Designing an antibody Fv against tRNA 2-thiouridine synthesizing protein A

The target is tRNA 2-thiouridine synthesizing protein A from Candidatus Competibacteraceae, or possibly one domain of it. The site is mostly helical, with small contributions from a strand and loops, and mixes charged side chains with hydrophobic ones.

Target sequence: MNAAHDPIHTLDLSGLVCPLPLLKTKQAMAKMAAGEVIRVIATDKSVVIDFRVFIDRFGHELIEFSEADEHFVFVLRKALAS

Starting heavy-chain and light-chain variable domains: VH: DVQLQESGPGLVKPSQSLSLTCSVTGYSISSGALWNWIRQFPGNKLEWMGYIYIDDYTKYNPSLKNRVSITRDTSKNQFFLKLNSVTAEDTARYYCTRERGYISYWGQGTLVTVSA VL: DIVMTQSQKFMSTSVGDRVSITCKASQNLYDDLAWYQQKPGQSPKLLIYSISTRHTGVPDRFTGSGSGTDFTLTINNMKSEDLADYFCQQQFIEPLTFGAGTKLELK

Folding the sequences together gives this model.
């Protein structure tokens, strides 16, 4: 049950438009410990590039990305301390 | 080990374009990192100029008023800065950097002087 | 644009001192604050990210603190190799912006 041991935070940002999905995700992740997992749901297509940049800029891990009918789901792990 | 090295002319005349090359070794520039240009003016002020990212996605500092372009050649593992219509205020040391998990890799910087 | 203010351009100090360099942001940065060290003739070197997390290889005498808009880099037991310029940087909103720097000098 490996996934059951990872903390998962869920953030539903459906209906929000740029730049709010990124800003709210950053705000939520600021409260998370390193290695914790967050699931983000969004509908603004700008999140695809904005989140890829964000993930790489901060060294987060992208666990899962899915896209269906303009619903985008990012599952990511907050960067571990080096 | 990742290394970045800037190259290009050290002297540019006003109204001309500044062109610099960053040569990268030890890491592919087509990977998921941000490849920035950052400059440092006399007096030490640092200014982020922009980056190139996957699929040639770019972002630029609005302060540069569309004078800047950043491109890359993945076959040579190089990325480039072009700054148009330079003035003496563009005199600075120009750094290329790799940003992934913060900006921990910097080139040594190259001084570009804009003078008549 | 987020303005980063380092009110002290120069700070005089002595080996062994505890030194605090301050940085103020024009808006809340949450955790997105980094510190860089730059020695003469060298490129900037990342010291601290996410306000207080030391980058790999940075001695534990360097500590970062603060929240919101007010941040501090503290050097405990200052050493001669710590004489450098120090810059804060925000990564909350593009364009990325830096403080103007604080230069540490010997008394």
């Amino acid at each position: 049950m490996n996934a059951a041991h990872d903390p998962i935070h869920t953030l539903d940002l459906s209906g929000l438009v740029c730049p709010l999905p990124l800003l709210k995700t950053k705000q939520a992740m600021a409260k998370m410990a390193a290695g914790e997992v967050i699931r983000v749901i969004a509908t603004d297509k700008s999140v695809v590039i904005d989140f890829r940049v964000f993930i790489d800029r901060f060294g987060h891990e992208l666990i899962e990305f899915s896209e269906a009918d303009e619903h985008f789901v990012f599952v990511l792990r907050k960067a571990l301390a080096s | 080990d990742v290394q970045l090295q800037e190259s290009g002319p050290g002297l540019v005349k006003p109204s001309q374009s500044l062109s610099l090359t960053c040569s990268v070794t030890g890491y592919s520039i087509s990977s998921g990192a941000l490849w920035n240009w950052i400059r440092q003016f006399p007096g030490n002020k640092l200014e982020w100029m922009g980056y190139i990212y996957i699929d040639d996605y770019t972002k630029y500092n609005p302060s540069l008023k569309n004078r800047v372009s950043i491109t890359r050649d993945t076959s040579k593992n190089q990325f480039f800065l072009k700054l148009n219509s330079v003035t003496a205020e563009d005199t600075a040391r120009y750094y290329c950097t790799r940003e992934r998990g913060y900006i921990s890799y910097w080139g040594q910087g190259t001084l570009v002087t804009v003078s008549a | 644009d987020i303005v980063m203010t380092q009110s002290q351009k120069f700070m005089s100090t002595s080996v062994g001192d505890r030194v605090s360099i301050t940085c103020k942001a024009s808006q809340n940065l949450y955790d997105d604050l980094a510190w860089y060290q730059q020695k003469p003739g060298q490129s900037p070197k990342l010291l601290i990210y996410s306000i207080s997390t030391r980058h790999t290889g940075v001695p534990d005498r360097f500590t970062g603190s603060g929240s919101g808009t007010d941040f501090t880099l503290t050097i405990n037991n200052m050493k001669s190799e710590d004489l450098a310029d120090y810059f804060c940087q925000q990564q909350f909103i593009e364009p990325l912006t830096f403080g103007a720097g604080t230069k540490l000098e010997l008394k």

Residues are numbered sequentially along each chain, not by an antibody convention. Nothing here was measured: every structure and outcome is a computer prediction.

1. What does heavy-chain E99Y do? The design ranks far lower than the starting one. In CDR-H3, E99 lies against target R57 and forms a salt bridge with it. Tyrosine is bulkier and uncharged, and the mutant has no reliable pose, which suggests that the acid helps anchor the complex.

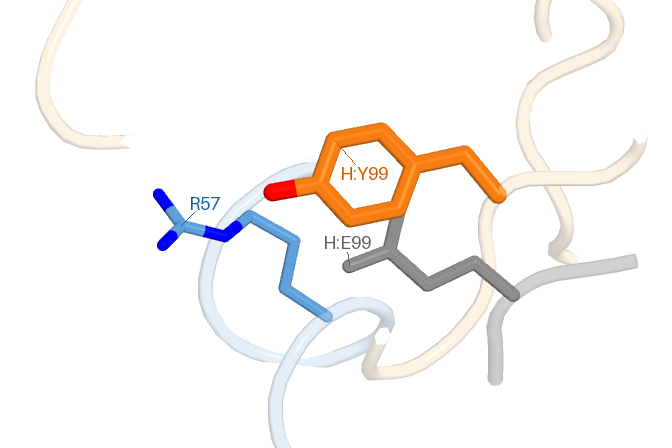
Heavy-chain E99Y beside target R57, with the old side chain gray, the new one orange and target residues blue. Each close-up shows one of several predicted models, with close polar atoms joined by dashes; the description keeps to bonds found in a majority of the models.

2. How do heavy-chain E99H and G101P fare together? They are predicted to impair binding severely, and no dependable complex emerges. Histidine lacks the negative charge that pairs with target R57. G101, also in CDR-H3, hydrogen-bonds backbone to backbone with target D56 and R57, and proline has no amide hydrogen to donate. Either change could be responsible.

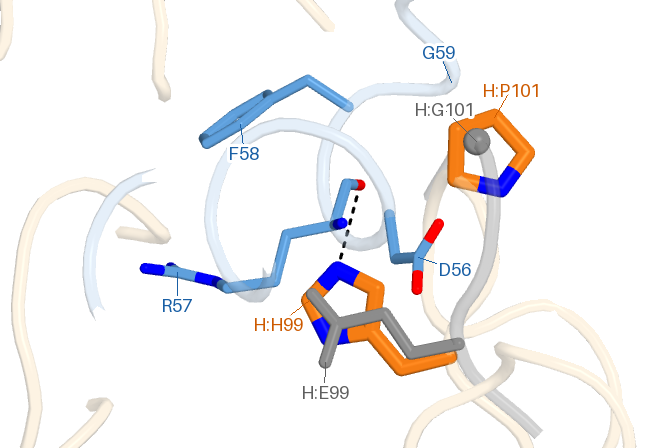
Heavy-chain G101P and E99H with target D56, R57, F58 and G59.

3. What comes of heavy-chain Y51W with light-chain Y30Q and E94N? This design is predicted to bind far more weakly, and its placement is uncertain. Y51 in CDR-H2 only grazes target V53 and R57, and tryptophan needs more room. Y30 in CDR-L1 rests on target Q27 and A30 and hydrogen-bonds to Q27, while E94 in CDR-L3 forms another salt bridge with R57. Losing a ring or a charge could hurt, but the effects cannot be separated.

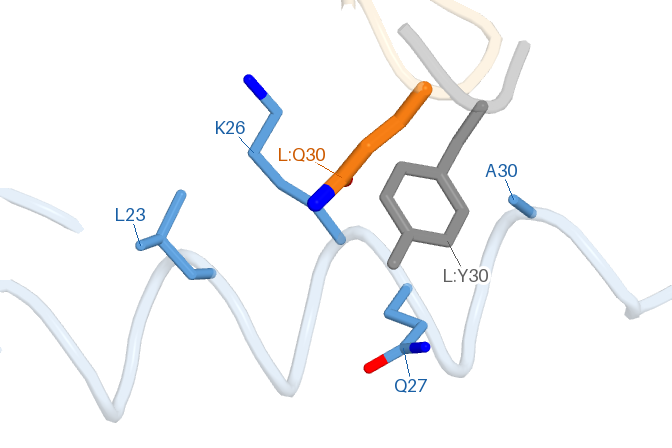
Light-chain Y30Q with target L23, K26, Q27 and A30.

4. What if heavy-chain L34F is combined with light-chain Y30N and F92Y? The result ranks far lower, with no trustworthy pose. L34 in CDR-H1 sits against target D56 and R57, where a ring might crowd. Asparagine offers target Q27 and A30 less surface than Y30 does, and F92, which touches target L23 and K26 from CDR-L3, acquires a hydroxyl. No single mutation can be blamed.

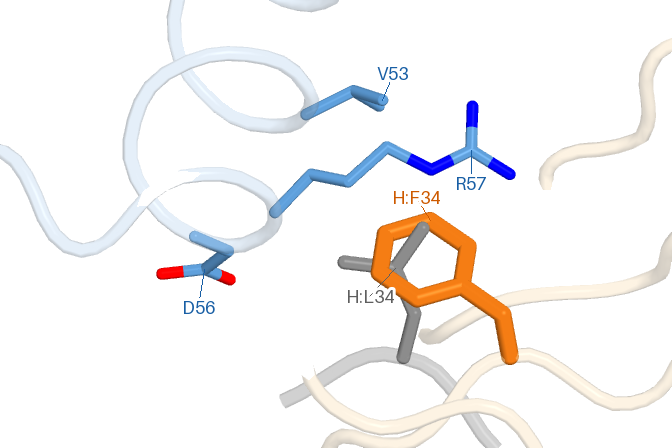
Heavy-chain L34F with target V53, D56 and R57.

5. What is the effect of heavy-chain G32D and light-chain D31P? Predicted binding is much weaker, and the complex cannot be modelled with confidence. G32 in CDR-H1 just brushes target D56, so an aspartate there might be repelled. D31 in CDR-L1 touches target A30 and pairs with K78; proline removes that charge and constrains the loop.

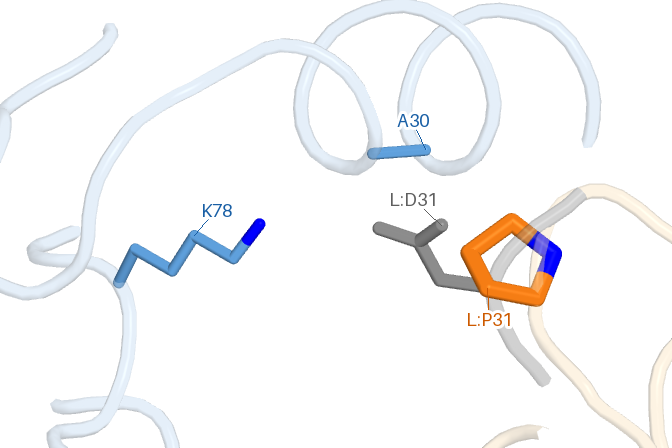
Light-chain D31P with target A30 and K78.

6. Where do heavy-chain Y57G and E99D leave the design? It ranks far lower. D99 keeps the packing and salt bridge with target R57, but glycine gives up the hold that Y57 in CDR-H2 has on target I49 and V53. The pose shifts: heavy-chain A33 gains hydrogen bonds to target D56, and L34 moves from D56 to V53, while heavy-chain Y53 loses target I49 and its bond to the R52 backbone. The missing ring, the shorter acid or both may cause this, so the starting design remains the best design so far.

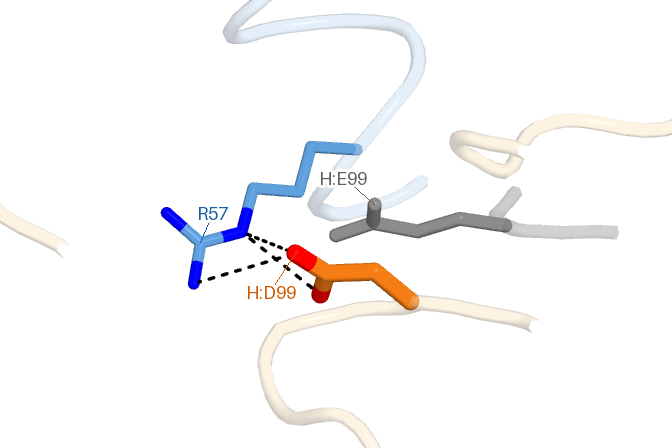
Heavy-chain E99D with target R57.

7. What happens with heavy-chain Y53L? This lone mutation is predicted to impair binding greatly. From CDR-H2, the tyrosine covers target I49, R52, V53 and D56, hydrogen-bonding to D56 and the R52 backbone. Leucine forms neither bond and hardly reaches I49, R52 or V53. Heavy-chain Y57 and light-chain Y30 and Q91 also lose some packing. The position seems to need a large ring with a polar group.

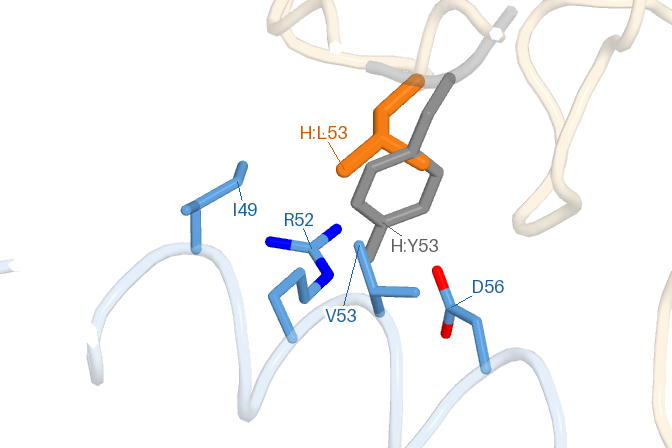
Heavy-chain Y53L with target I49, R52, V53 and D56.

8. How does light-chain F92L compare? It ranks about level and is not kept. Leucine still meets target L23 but trades packing on K26 for a backbone hydrogen bond to it. Light-chain Y30 also loses its bond to target Q27 and its contact with A30. A ring appears optional at position 92.

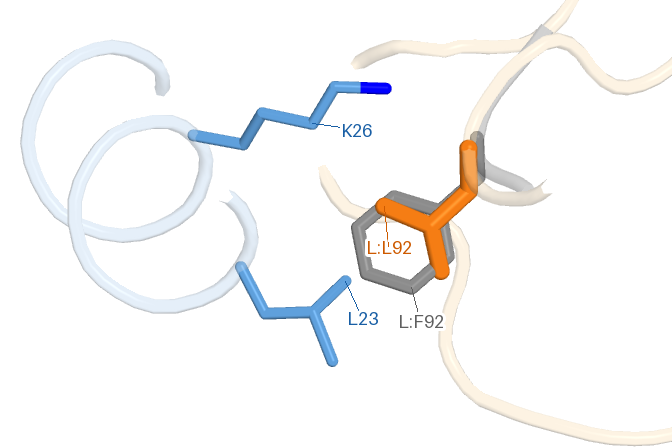
Light-chain F92L with target L23 and K26.

9. What does light-chain D31E change? The design is predicted to bind more tightly and becomes the best design so far. Glutamate touches target A30 and forms a salt bridge with K78, just as aspartate does, while light-chain F92 gains a backbone hydrogen bond to target K26. The extra methylene may let the charges pair while the neighboring loop settles more comfortably.

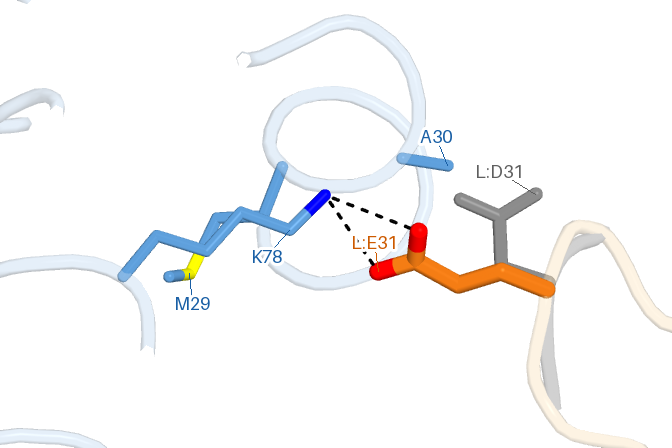
Light-chain D31E with target M29, A30 and K78.

10. What follows from heavy-chain G101A with light-chain F92Y? The pair ranks higher, and both are carried forward. Alanine keeps the backbone bonds to target D56 and R57 and may steady CDR-H3. Tyrosine retains the contacts with target L23 and K26 and adds a hydrogen bond to Q27, plausibly through its hydroxyl. Heavy-chain L34 exchanges target D56 for V53, and light-chain E94 stops packing on R57. Neither mutation earns sole credit, though F92Y, also present in trial 4, is evidently acceptable here.

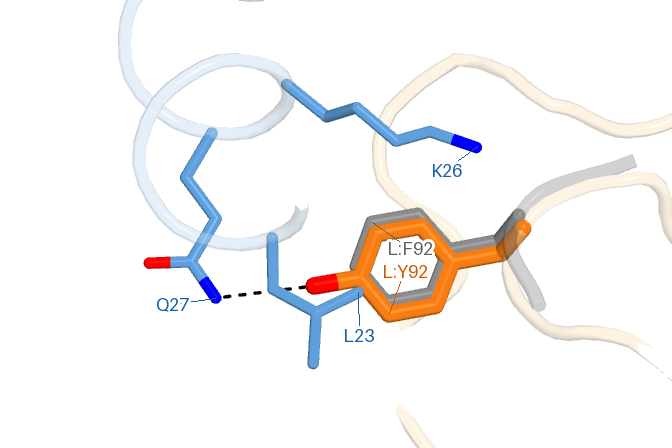
Light-chain F92Y with target L23, K26 and Q27.

11. What about light-chain Y49H and I93L? Predicted binding is essentially unchanged, and neither is adopted. Framework residue Y49 hydrogen-bonds to target S82, whereas the shorter histidine makes no lasting contact. In CDR-L3, leucine rests on target L23 as isoleucine does, and light-chain E94 regains its packing on R57. The bond to S82 may matter little, or its loss may be offset.

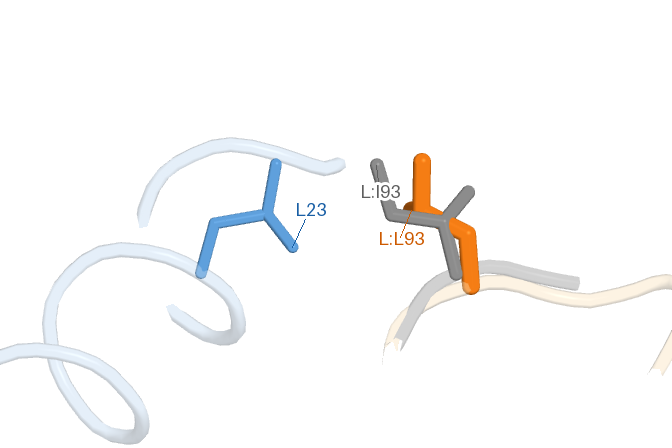
Light-chain I93L with target L23.

12. How does heavy-chain R100K turn out? It ranks about the same and is set aside. R100 in CDR-H3 began with a salt bridge to target D56, but in the best design so far it only skims D56 and R57. Lysine restores the bridge, light-chain Y49 bonds to the target S82 backbone and E94 packs on R57, while heavy-chain Y57 loses target V53. The added contacts bring no net gain, perhaps because an exposed charge pair competes with water.

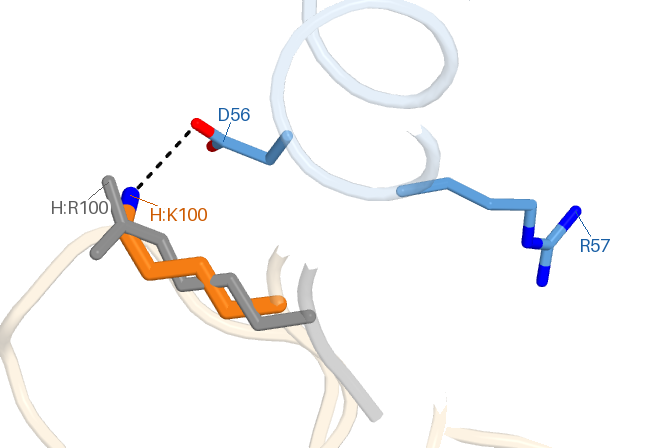
Heavy-chain R100K with target D56 and R57.

13. What results from heavy-chain Y51F and Y53D plus light-chain Y92R? They are predicted to impair binding sharply, leaving no credible pose. Y51, now against target V53, loses only its hydroxyl. Y53D removes a ring and puts an acid near target D56, while Y92R brings a positive charge toward target K26. Trial 7 makes Y53D a likely contributor, although it is not tested alone.

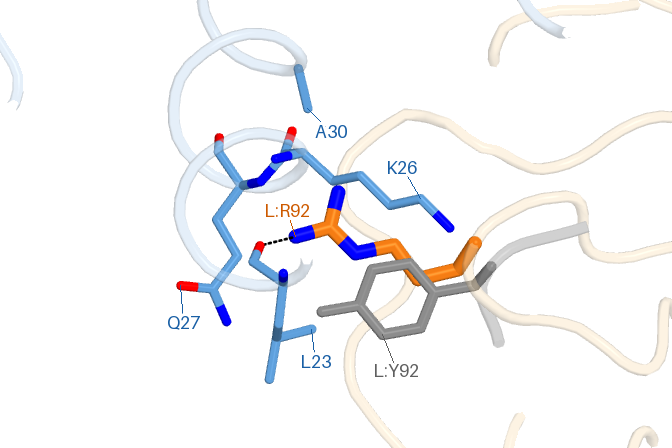
Light-chain Y92R with target L23, K26, Q27 and A30.

14. How do heavy-chain S31G and Y102N perform with light-chain Q91L? They are predicted to improve binding, and all three join the best design so far. Neither serine nor glycine at heavy-chain 31 in CDR-H1 holds a contact with the target. In CDR-H3, N102 preserves the tyrosine's backbone bond to target R57 and packing on F58, and adds a hydrogen bond to the F58 backbone. In CDR-L3, L91 keeps the glutamine's backbone bond to target K26 and contact with F58, whose ring may prefer a nonpolar neighbor. The gain belongs to the group.

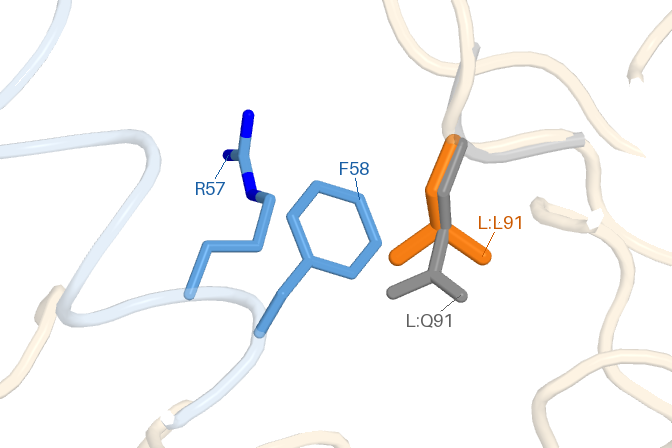
Light-chain Q91L with target R57 and F58.

15. What do heavy-chain Y57H and R100I bring? The design ranks much as before, so neither is retained. Histidine still reaches target I49 but loses V53. Isoleucine, like the arginine, is only marginally in touch with target D56 and R57. Together with trial 12, this suggests that position 100 contributes little at this stage.

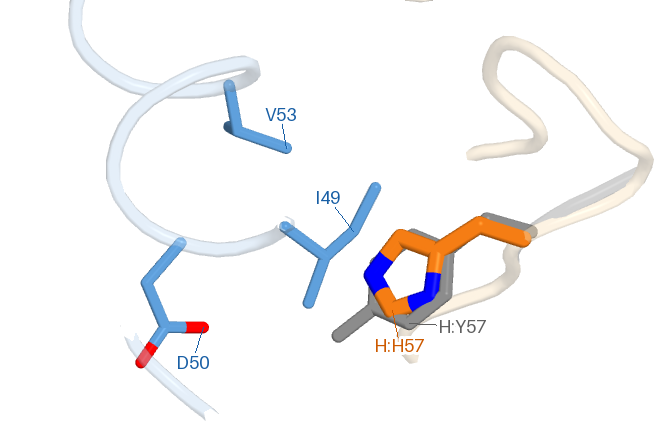
Heavy-chain Y57H with target I49, D50 and V53.

16. What happens with heavy-chain Y53W? Predicted binding holds about steady, and tyrosine stays. Tryptophan covers target I49, R52 and V53 and hydrogen-bonds to D56, but gives up packing on D56 and the bond to the R52 backbone. Heavy-chain Y51 and Y57 both lose target V53. A large ring with a hydrogen-bond donor seems to preserve what leucine could not.

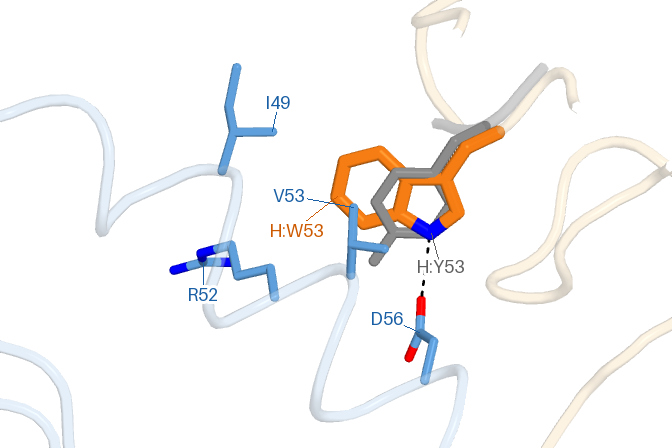
Heavy-chain Y53W with target I49, R52, V53 and D56.

The best design overall comes from trial 14 and carries heavy-chain S31G, G101A and Y102N with light-chain D31E, Q91L and F92Y. It ranks far higher than the start, and its interface is predicted with confidence.

Final sequences: VH: DVQLQESGPGLVKPSQSLSLTCSVTGYSISGGALWNWIRQFPGNKLEWMGYIYIDDYTKYNPSLKNRVSITRDTSKNQFFLKLNSVTAEDTARYYCTRERANISYWGQGTLVTVSA VL: DIVMTQSQKFMSTSVGDRVSITCKASQNLYEDLAWYQQKPGQSPKLLIYSISTRHTGVPDRFTGSGSGTDFTLTINNMKSEDLADYFCQQLYIEPLTFGAGTKLELK

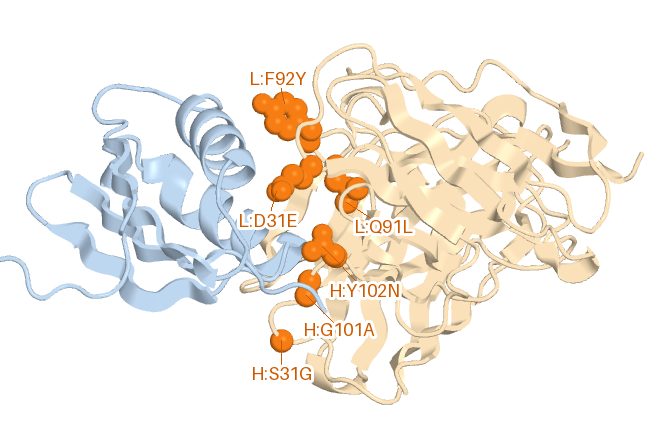
The whole final complex, with the target pale blue, the binder pale orange and side chains that differ from the start as orange spheres.

What does this target want from a binder? The predictions favor surrounding target R57 with glutamates at heavy-chain 99 and light-chain 94, flanked by heavy-chain L34 and light-chain L96. Backbone bonds from heavy-chain 101 and 102 hold the same stretch, with alanine and asparagine there in the best design. The patch around target I49 and V53 favors tyrosine or tryptophan at heavy-chain 53, supported by a ring at 57.

On the light chain, the predictions favor glutamate at 31 for target K78 and retain D32 for target K26 and Y30 for Q27 and A30. L91, Y92 and I93 supply hydrophobic surface for target F58 and L23, with Y92 also bonding to Q27. Heavy-chain 100 appears permissive.

The clearest changes to avoid are tyrosine at heavy-chain 99 and leucine at heavy-chain 53. Prolines at heavy-chain 101 or light-chain 31, removal of the rings at heavy-chain 57 or light-chain 30, and like charges near target D56 or K26 also look unfavorable, though they were tried only in combinations.